# A minibinder against a putative Streptomyces Zn-dependent protease

The target is a putative Zn-dependent protease from Streptomyces, and the sequence used here may represent just one domain of it.

Target sequence: MPLTDTLARVDADLTAGRVPVARQRLRGLVSSFPNDLMLRRRLAEVYRLYGEPAEAGRWMYLERDRDTAEAAAFEATYRTAPQRMRALAWRGPESLAGTTFARE

The site is mostly helical. Target residues L14, T15, A16, V19, L49 and Y50 offer largely nonpolar surface, along with P53 and the loop glycines G17 and G51. The target's D11, R42, E45, R48, D67 and E70 supply the charges.

The binder is a helical protein of 93 residues that meets this site with its third, fourth and fifth helices.

Starting design: SEVEELREELRRVYEEYKSSGYDEAKLEEFLRKARRLLRRLFKAMGISESFLDSAVDFTINILKNQTPGALAYFFKNLRKDIKTVIDIFARIQ

Computed backbone of the complex, before any changes:
């Protein structure tokens, strides 16, 4: 299924208020496209609405405009740098990541 | 400011619903009050008249489908979560 079709389904789920369904679709997209920062950002938005600030922080961690409270919640959950690196599942170049590698 | 006052009124409406123990019979009253305040809030935030009703509908659909825990977090983080909802709504349009 093309990426654009799946994103349209995410939008439809959110419009209907089906936040957990949208979350699961976006998790699948991030698994398929692990270096796509736009998809990570969309997943973080959904986790924020889902009431999971540590996960919102996890998926925004590579962004310069990440929320500090969410980032702190992620760090409190994944307490060591190796744990955080595994959780981030980043395989792209450091130059595309906003701030995360400078801190690790 | 009007935006801050409207957010506080919205939080108070949520607290009434929370204090009922999230009583099923009180859900529709909560949503009705929230809808009126959200419309005023979005207008004060500068959302154009042509999008107000759809932006409110979008937000209400999210709120009515939340677990109590997710709802509590939404209202604890109200300023940021309102912005997140508006940003998502704008992208979908």
């Amino acid at each position: 299924m093309p990426l654009t079709d799946t994103l349209a389904r995410v939008d439809a789920d959110l419009t209907a208020g089906r936040v957990p369904v949208a979350r699961q679709r976006l998790r699948g997209l991030v698994s398929s496209f692990p270096n796509d920062l736009m998809l990570r950002r969309r997943l973080a938005e959904v986790y924020r609405l889902y009431g999971e600030p540590a996960e919102a922080g996890r998926w925004m961690y590579l962004e310069r405009d990440r929320d500090t409270a969410e980032a702190a919640a992620f760090e409190a959950t994944y307490r060591t740098a190796p744990q955080r690196m595994r959780a981030l599942a980043w395989r792209g170049p450091e130059s595309l990541a906003g701030t995360t590698f400078a801190r690790e | 400011s009007e935006v801050e006052e409207l957010r506080e009124e919205l939080r108070r409406v949520y607290e009434e619903y929370k204090s009922s123990g999230y009583d099923e019979a009180k859900l529709e009253e909560f949503l009705r009050k929230a809808r009126r305040l959200l419309r005023r809030l979005f207008k004060a935030m500068g959302i154009s008249e042509s999008f107000l009703d759809s932006a409110v509908d979008f937000t209400i659909n999210i709120l009515k489908n939340q677990t109590p825990g997710a709802l509590a977090y939404f209202f604890k983080n109200l300023r940021k979560d309102i912005k997140t909802v508006i940003d998502i709504f704008a992208r979908i349009q």

All structures and outcomes described here come from computational prediction, and none has been measured. Each mutant is built from the baseline, meaning the best design so far, and compared with it.

## The contact face of helices 3, 4 and 5

The first mutant carries I88G. All told, it is predicted to bind far more weakly than the starting design. Binder I88, in helix 5, rests against target E45, whereas the glycine mutant cannot be placed on the target with confidence. Glycine removes the side chain and tends to destabilize helices, so either effect could be responsible. I88 stays.

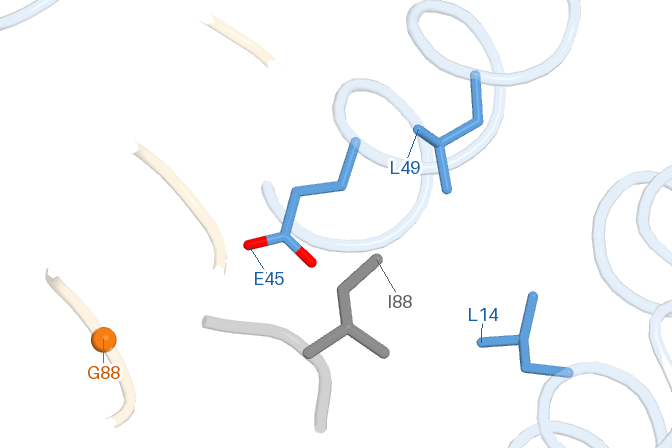
I88G overlaid on the baseline pose near target L14, E45 and L49, with the old side chain in gray, the new residue in orange and target residues in blue. Here and below, any dashes link polar atoms that lie close in one sampled model; the text counts only contacts that most of the models share.

For N61Y with D81S, the predicted outcome is a large loss of affinity. Binder N61, in helix 3, hydrogen-bonds to the backbone of target T15, while binder D81, in helix 5, only grazes target R48 and L49. The mutant has no reliable pose. A bulky tyrosine probably cannot reproduce asparagine's short hydrogen-bonding reach, but the two mutations cannot be judged separately. Both are dropped.

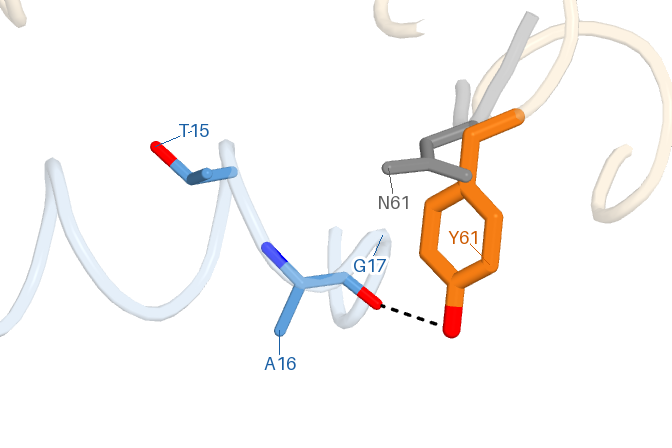
N61Y beside target T15, A16 and G17.

With F58Y included, the binder is expected to fall far short of the baseline. Binder F58, in helix 3, lies against target L14 and T15, and adding a hydroxyl leaves no trustworthy model of the complex. The position may have little room for a longer rigid side chain, or no partner for a polar tip. The baseline is unchanged.

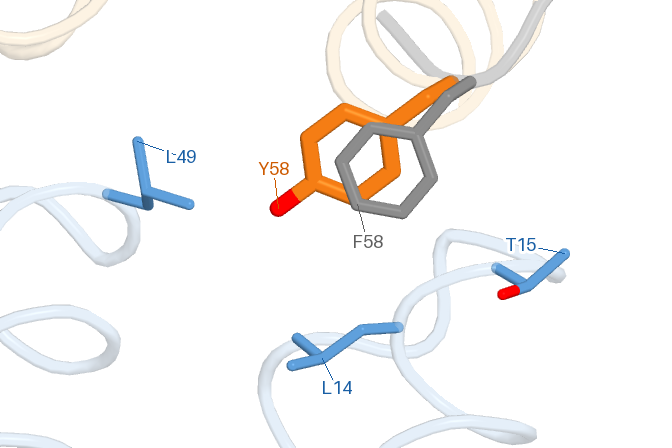
F58Y overlaid on the baseline pose, with target L14, T15 and L49.

The next mutant combines I62Y and K80E, and is predicted to be much the weaker binder. In helix 3, binder I62 touches target V19. In helix 5, binder K80 lies along target R48, despite their like charges, and forms a salt bridge with target D67. The mutant's placement is uncertain. Tyrosine might crowd the first site and glutamate might repel D67, but either could dominate. Neither is kept.

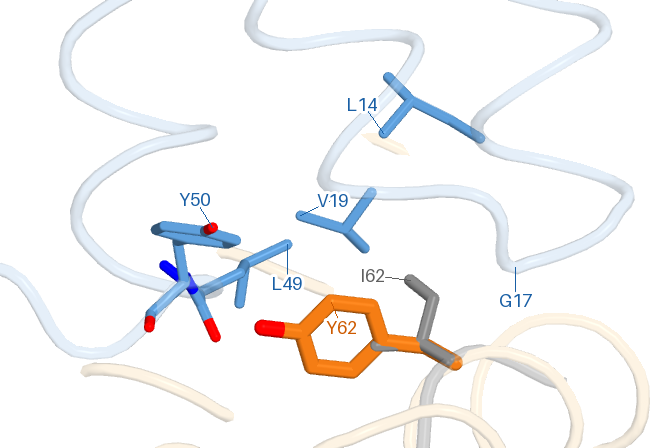
I62Y overlaid on the baseline pose, among target L14, G17, V19, L49 and Y50.

As for F74I, modelled binding is far looser. Binder F74, in helix 4, leans on target L49, and no convincing pose emerges with isoleucine. The shorter, branched side chain may fail to fill the space of the ring, whether against the target or within the binder. The starting design remains the baseline.

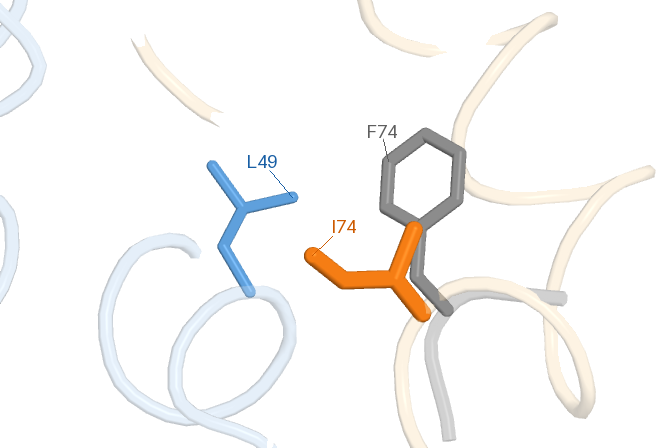
F74I overlaid on the baseline pose next to target L49.

## Positions outside the contact face

The next mutation is I47V. Overall, this mutant is predicted to bind more strongly. Binder position 47 lies in a loop and has no persistent target contact with either side chain. Elsewhere, binder I62 loses its contact with target V19, so the contacts do not explain the gain. Removing a methyl group might subtly change how the binder's helices settle. I47V enters the baseline.

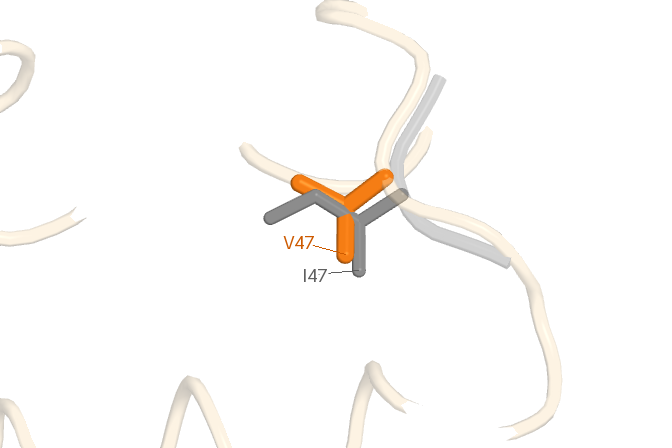
I47V, with no target residue close enough to draw.

For V3E, the prediction is a loss of affinity. Neither valine nor glutamate at this helix 1 position keeps contact with the target, so again the contacts offer no explanation. An effect of the added negative charge is possible. V3 is retained.

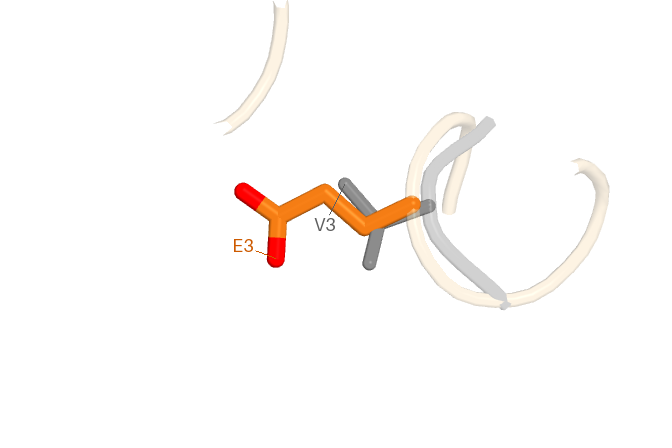
V3E, with no target residue near enough to show.

Carrying D87R, the binder is expected to underperform the baseline. Binder D87, in helix 5, has no steady partner on the target. Arginine reaches target E45 to form a salt bridge, and binder I62 regains target V19, but the new positive charge also sits near target R48. That repulsion may outweigh the attraction, which is why a salt bridge must be judged together with its neighbors. D87 stays.

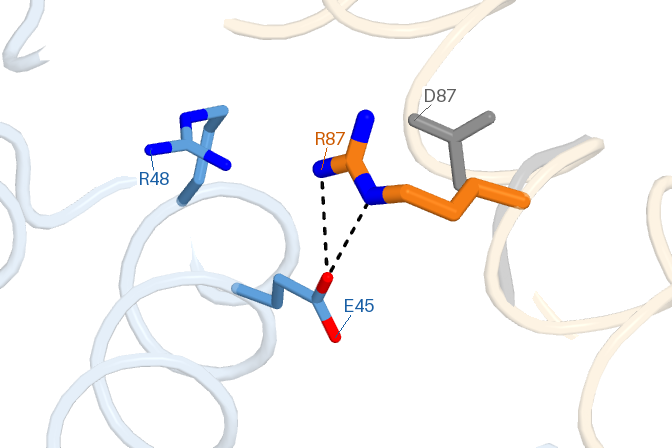
D87R with target E45 and R48.

## Around target L49 and Y50, and the end of helix 5

Built from the baseline, the mutant with Q66L and D81M is predicted to be the stronger binder. In the loop after helix 3, binder Q66 hydrogen-bonds to the backbone of target L49, and leucine trades that bond for packing against target Y50. In helix 5, methionine settles against target R48 and L49, which aspartate only brushed.

The surrounding contacts shift too. Binder F58 gains target L49, and binder I62 gains target L49 and Y50. Binder F58 and N61 let go of target T15, and binder F74 eases off target L49. Better nonpolar coverage of this patch plausibly pays for the lost hydrogen bonds, although neither mutation can be credited alone. Both are carried forward.

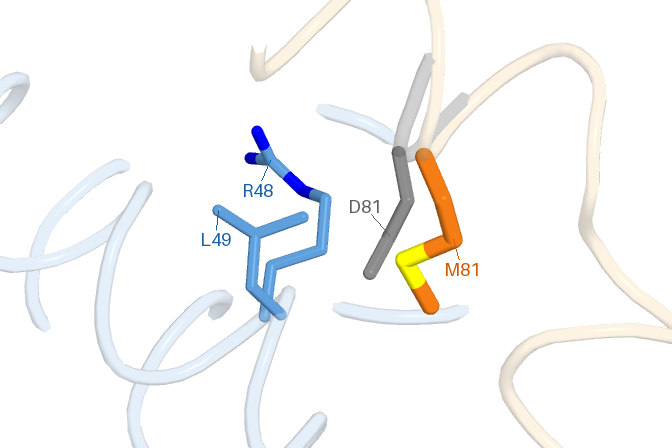
D81M with target R48 and L49.

Turning to L66R with F89L, computed binding is looser. Arginine at binder position 66 still lies against target Y50. Binder F89, in helix 5, just reaches target T15, while leucine makes no lasting contact, and binder T84 gains packing on target R48. A charge beside the nonpolar patch could be costly, as could losing a ring that may support the binder's fold. The pair is discarded.

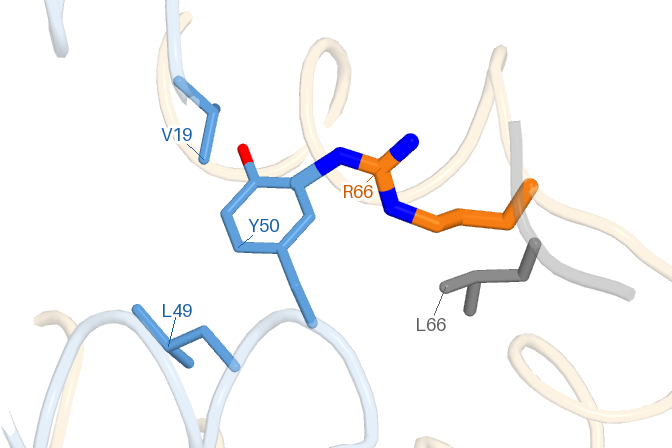
L66R near target V19, L49 and Y50.

Next comes A90E. On balance, its predicted binding is about the same as the baseline's. Neither residue at this helix 5 position holds a target contact. Among the shifts elsewhere, binder F58 and N61 return to target T15 and binder A70 meets target Y50, while binder F58 and V85 leave target L49. These exchanges may roughly cancel. The baseline keeps A90.

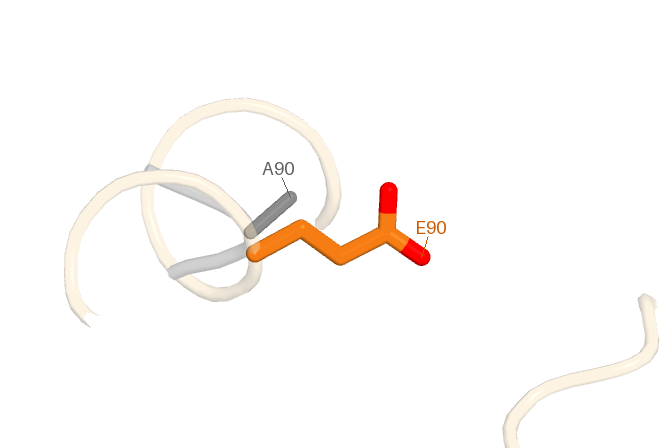
A90E, with no target residue within drawing range.

## The aromatic positions facing target P53 and L14

For Y73A, the predicted outcome is a large drop in affinity. Binder Y73, in helix 4, covers target G51 and P53, whereas alanine scarcely reaches G51. Glycine's exposed backbone and proline's ring both suit a flat aromatic partner, and a methyl group is probably too small to substitute. Binder F58 and I62 also lose their hold on the target's L49 and Y50 patch. Binder F58, A70 and F74 pick up target T15, Y50 and L49 respectively, evidently without making up the loss. Y73 stays.

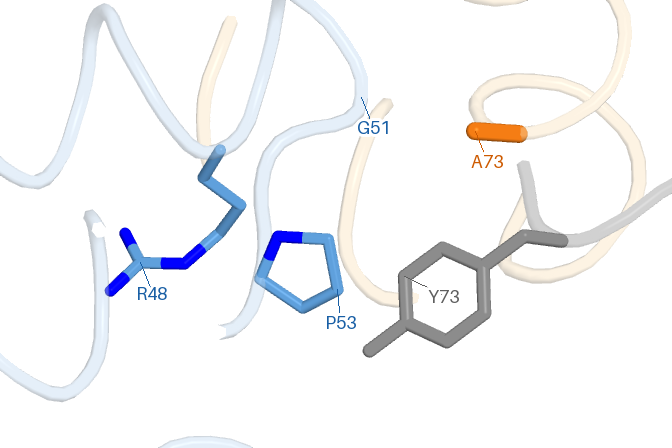
Y73A with target R48, G51 and P53.

With F58M in place, the binder is expected to outbind the baseline. At this stage binder F58 contacts target L14, V19 and L49, while methionine lies against target L14 and T15. Binder N61 recovers its hydrogen bond to the target T15 backbone and also meets target A16. Binder I62 moves from target L49 and Y50 back to V19, and binder V85 loses target L49.

Methionine is nonpolar but flexible, so it may let helix 3 sit more comfortably along the target. That reading also fits the poor prediction for tyrosine, which is rigid and has a polar tip. F58M joins the baseline.

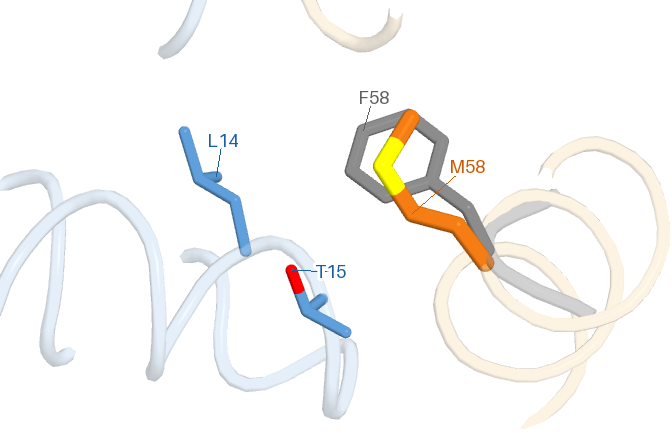
F58M with target L14 and T15, the previous binder overlaid on the new pose.

## Helices 4 and 5 around target R48

The M81Q mutant, built on this baseline, is predicted to be neither clearly stronger nor weaker. Binder M81 rests on target R48 and L49. Glutamine gives up L49 but stays against R48 and hydrogen-bonds to its backbone. The bond may offset the lost packing, suggesting that this position need not be strictly nonpolar. M81 is retained.

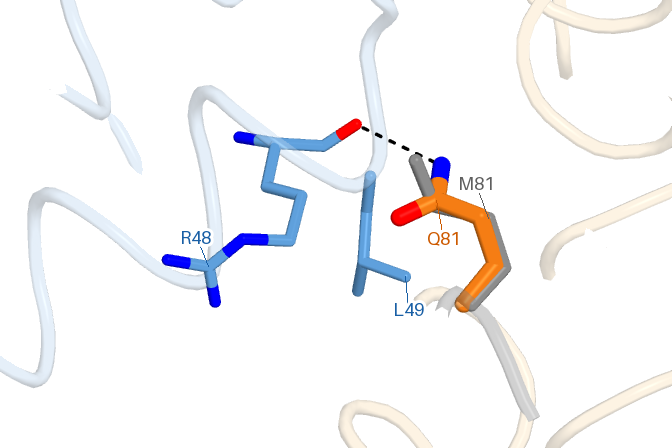
M81Q beside target R48 and L49.

As for F74I, now on the updated baseline, modelled binding is looser. Binder F74 here only skims target L49, and isoleucine contacts target G51 instead. Binder I62 gains target L49 and Y50, and binder R91 forms a salt bridge with target D11. However, binder M58 loses target T15, and binder N61 loses both T15 and A16. Since this mutation fares poorly in both backgrounds, the ring may help position the binder's helices. F74 stays.

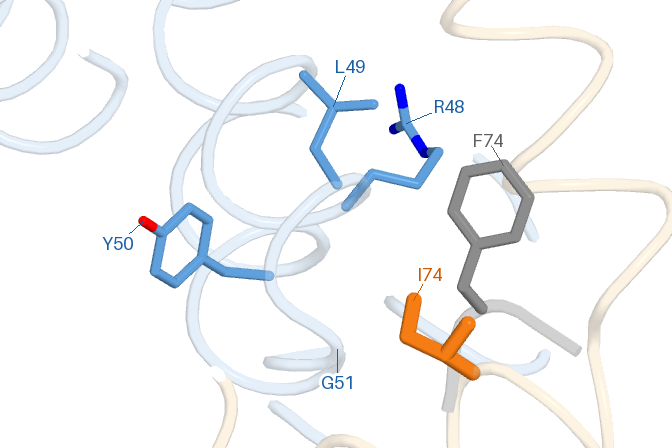
F74I with target R48, L49, Y50 and G51.

Another mutant pairs A70S with K80E. All told, it is predicted to bind more weakly. In helix 4, serine keeps alanine's contact with target Y50 and adds a hydrogen bond to its backbone. Binder K80 has salt bridges to target D67 and E70, which glutamate replaces with a like charge near D67. Binder T84 also loses its hydrogen bond to target R48. The charge reversal is the likelier cause, although K80E is never tested alone. Neither mutation is kept.

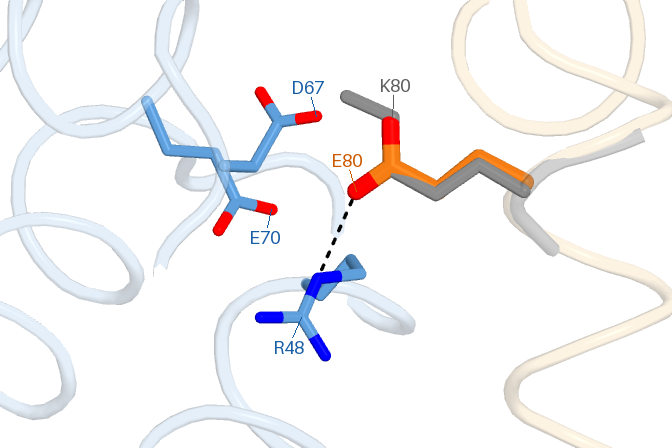
K80E with target R48, D67 and E70.

## The whole interface

The best design carries I47V, F58M, Q66L and D81M. It is predicted to bind far better than the starting design, and its interface is modelled with confidence.

Final design: SEVEELREELRRVYEEYKSSGYDEAKLEEFLRKARRLLRRLFKAMGVSESFLDSAVDMTINILKNLTPGALAYFFKNLRKMIKTVIDIFARIQ

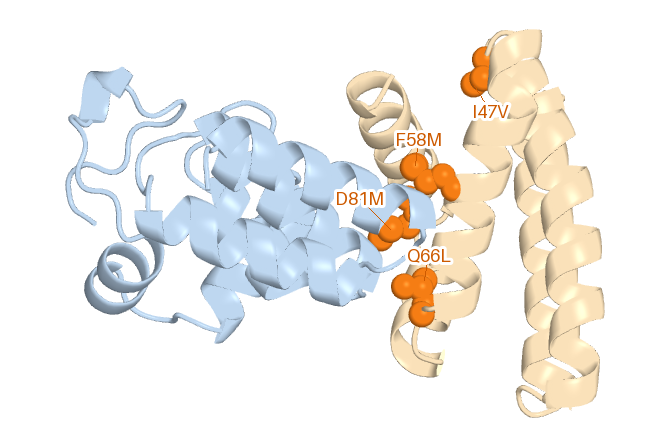
The final complex, with the target in pale blue, the binder in pale orange and side chains that differ from the start as orange spheres.

## What this target wants from a binder

The predictions favor well-fitted nonpolar contacts. At binder position 58, flexible methionine does best against target L14 and T15, and at 73 an aromatic ring over target G51 and P53 does far better than alanine. Binder L66 and M81 are favored as a pair, covering target Y50, R48 and L49, though glutamine serves about as well at 81. The favored design also keeps binder I62 against target V19 and binder I88 against target E45.

Its modelled polar contacts run from binder N61 to the target T15 backbone, from binder T84 to target R48, and from binder R91 to target E45. A positive charge at binder position 80, facing target D67 and E70, appears preferable, although the evidence there, as at 61 and 62, comes only from paired mutations. Away from the target, valine is favored at binder position 47 for reasons the contacts do not reveal.

In the binder, the predictions argue against glycine at 88, alanine at 73, tyrosine at 58, isoleucine at 74 and glutamate at 3. They also disfavor arginine at 87, where reaching target E45 brings a positive charge close to target R48.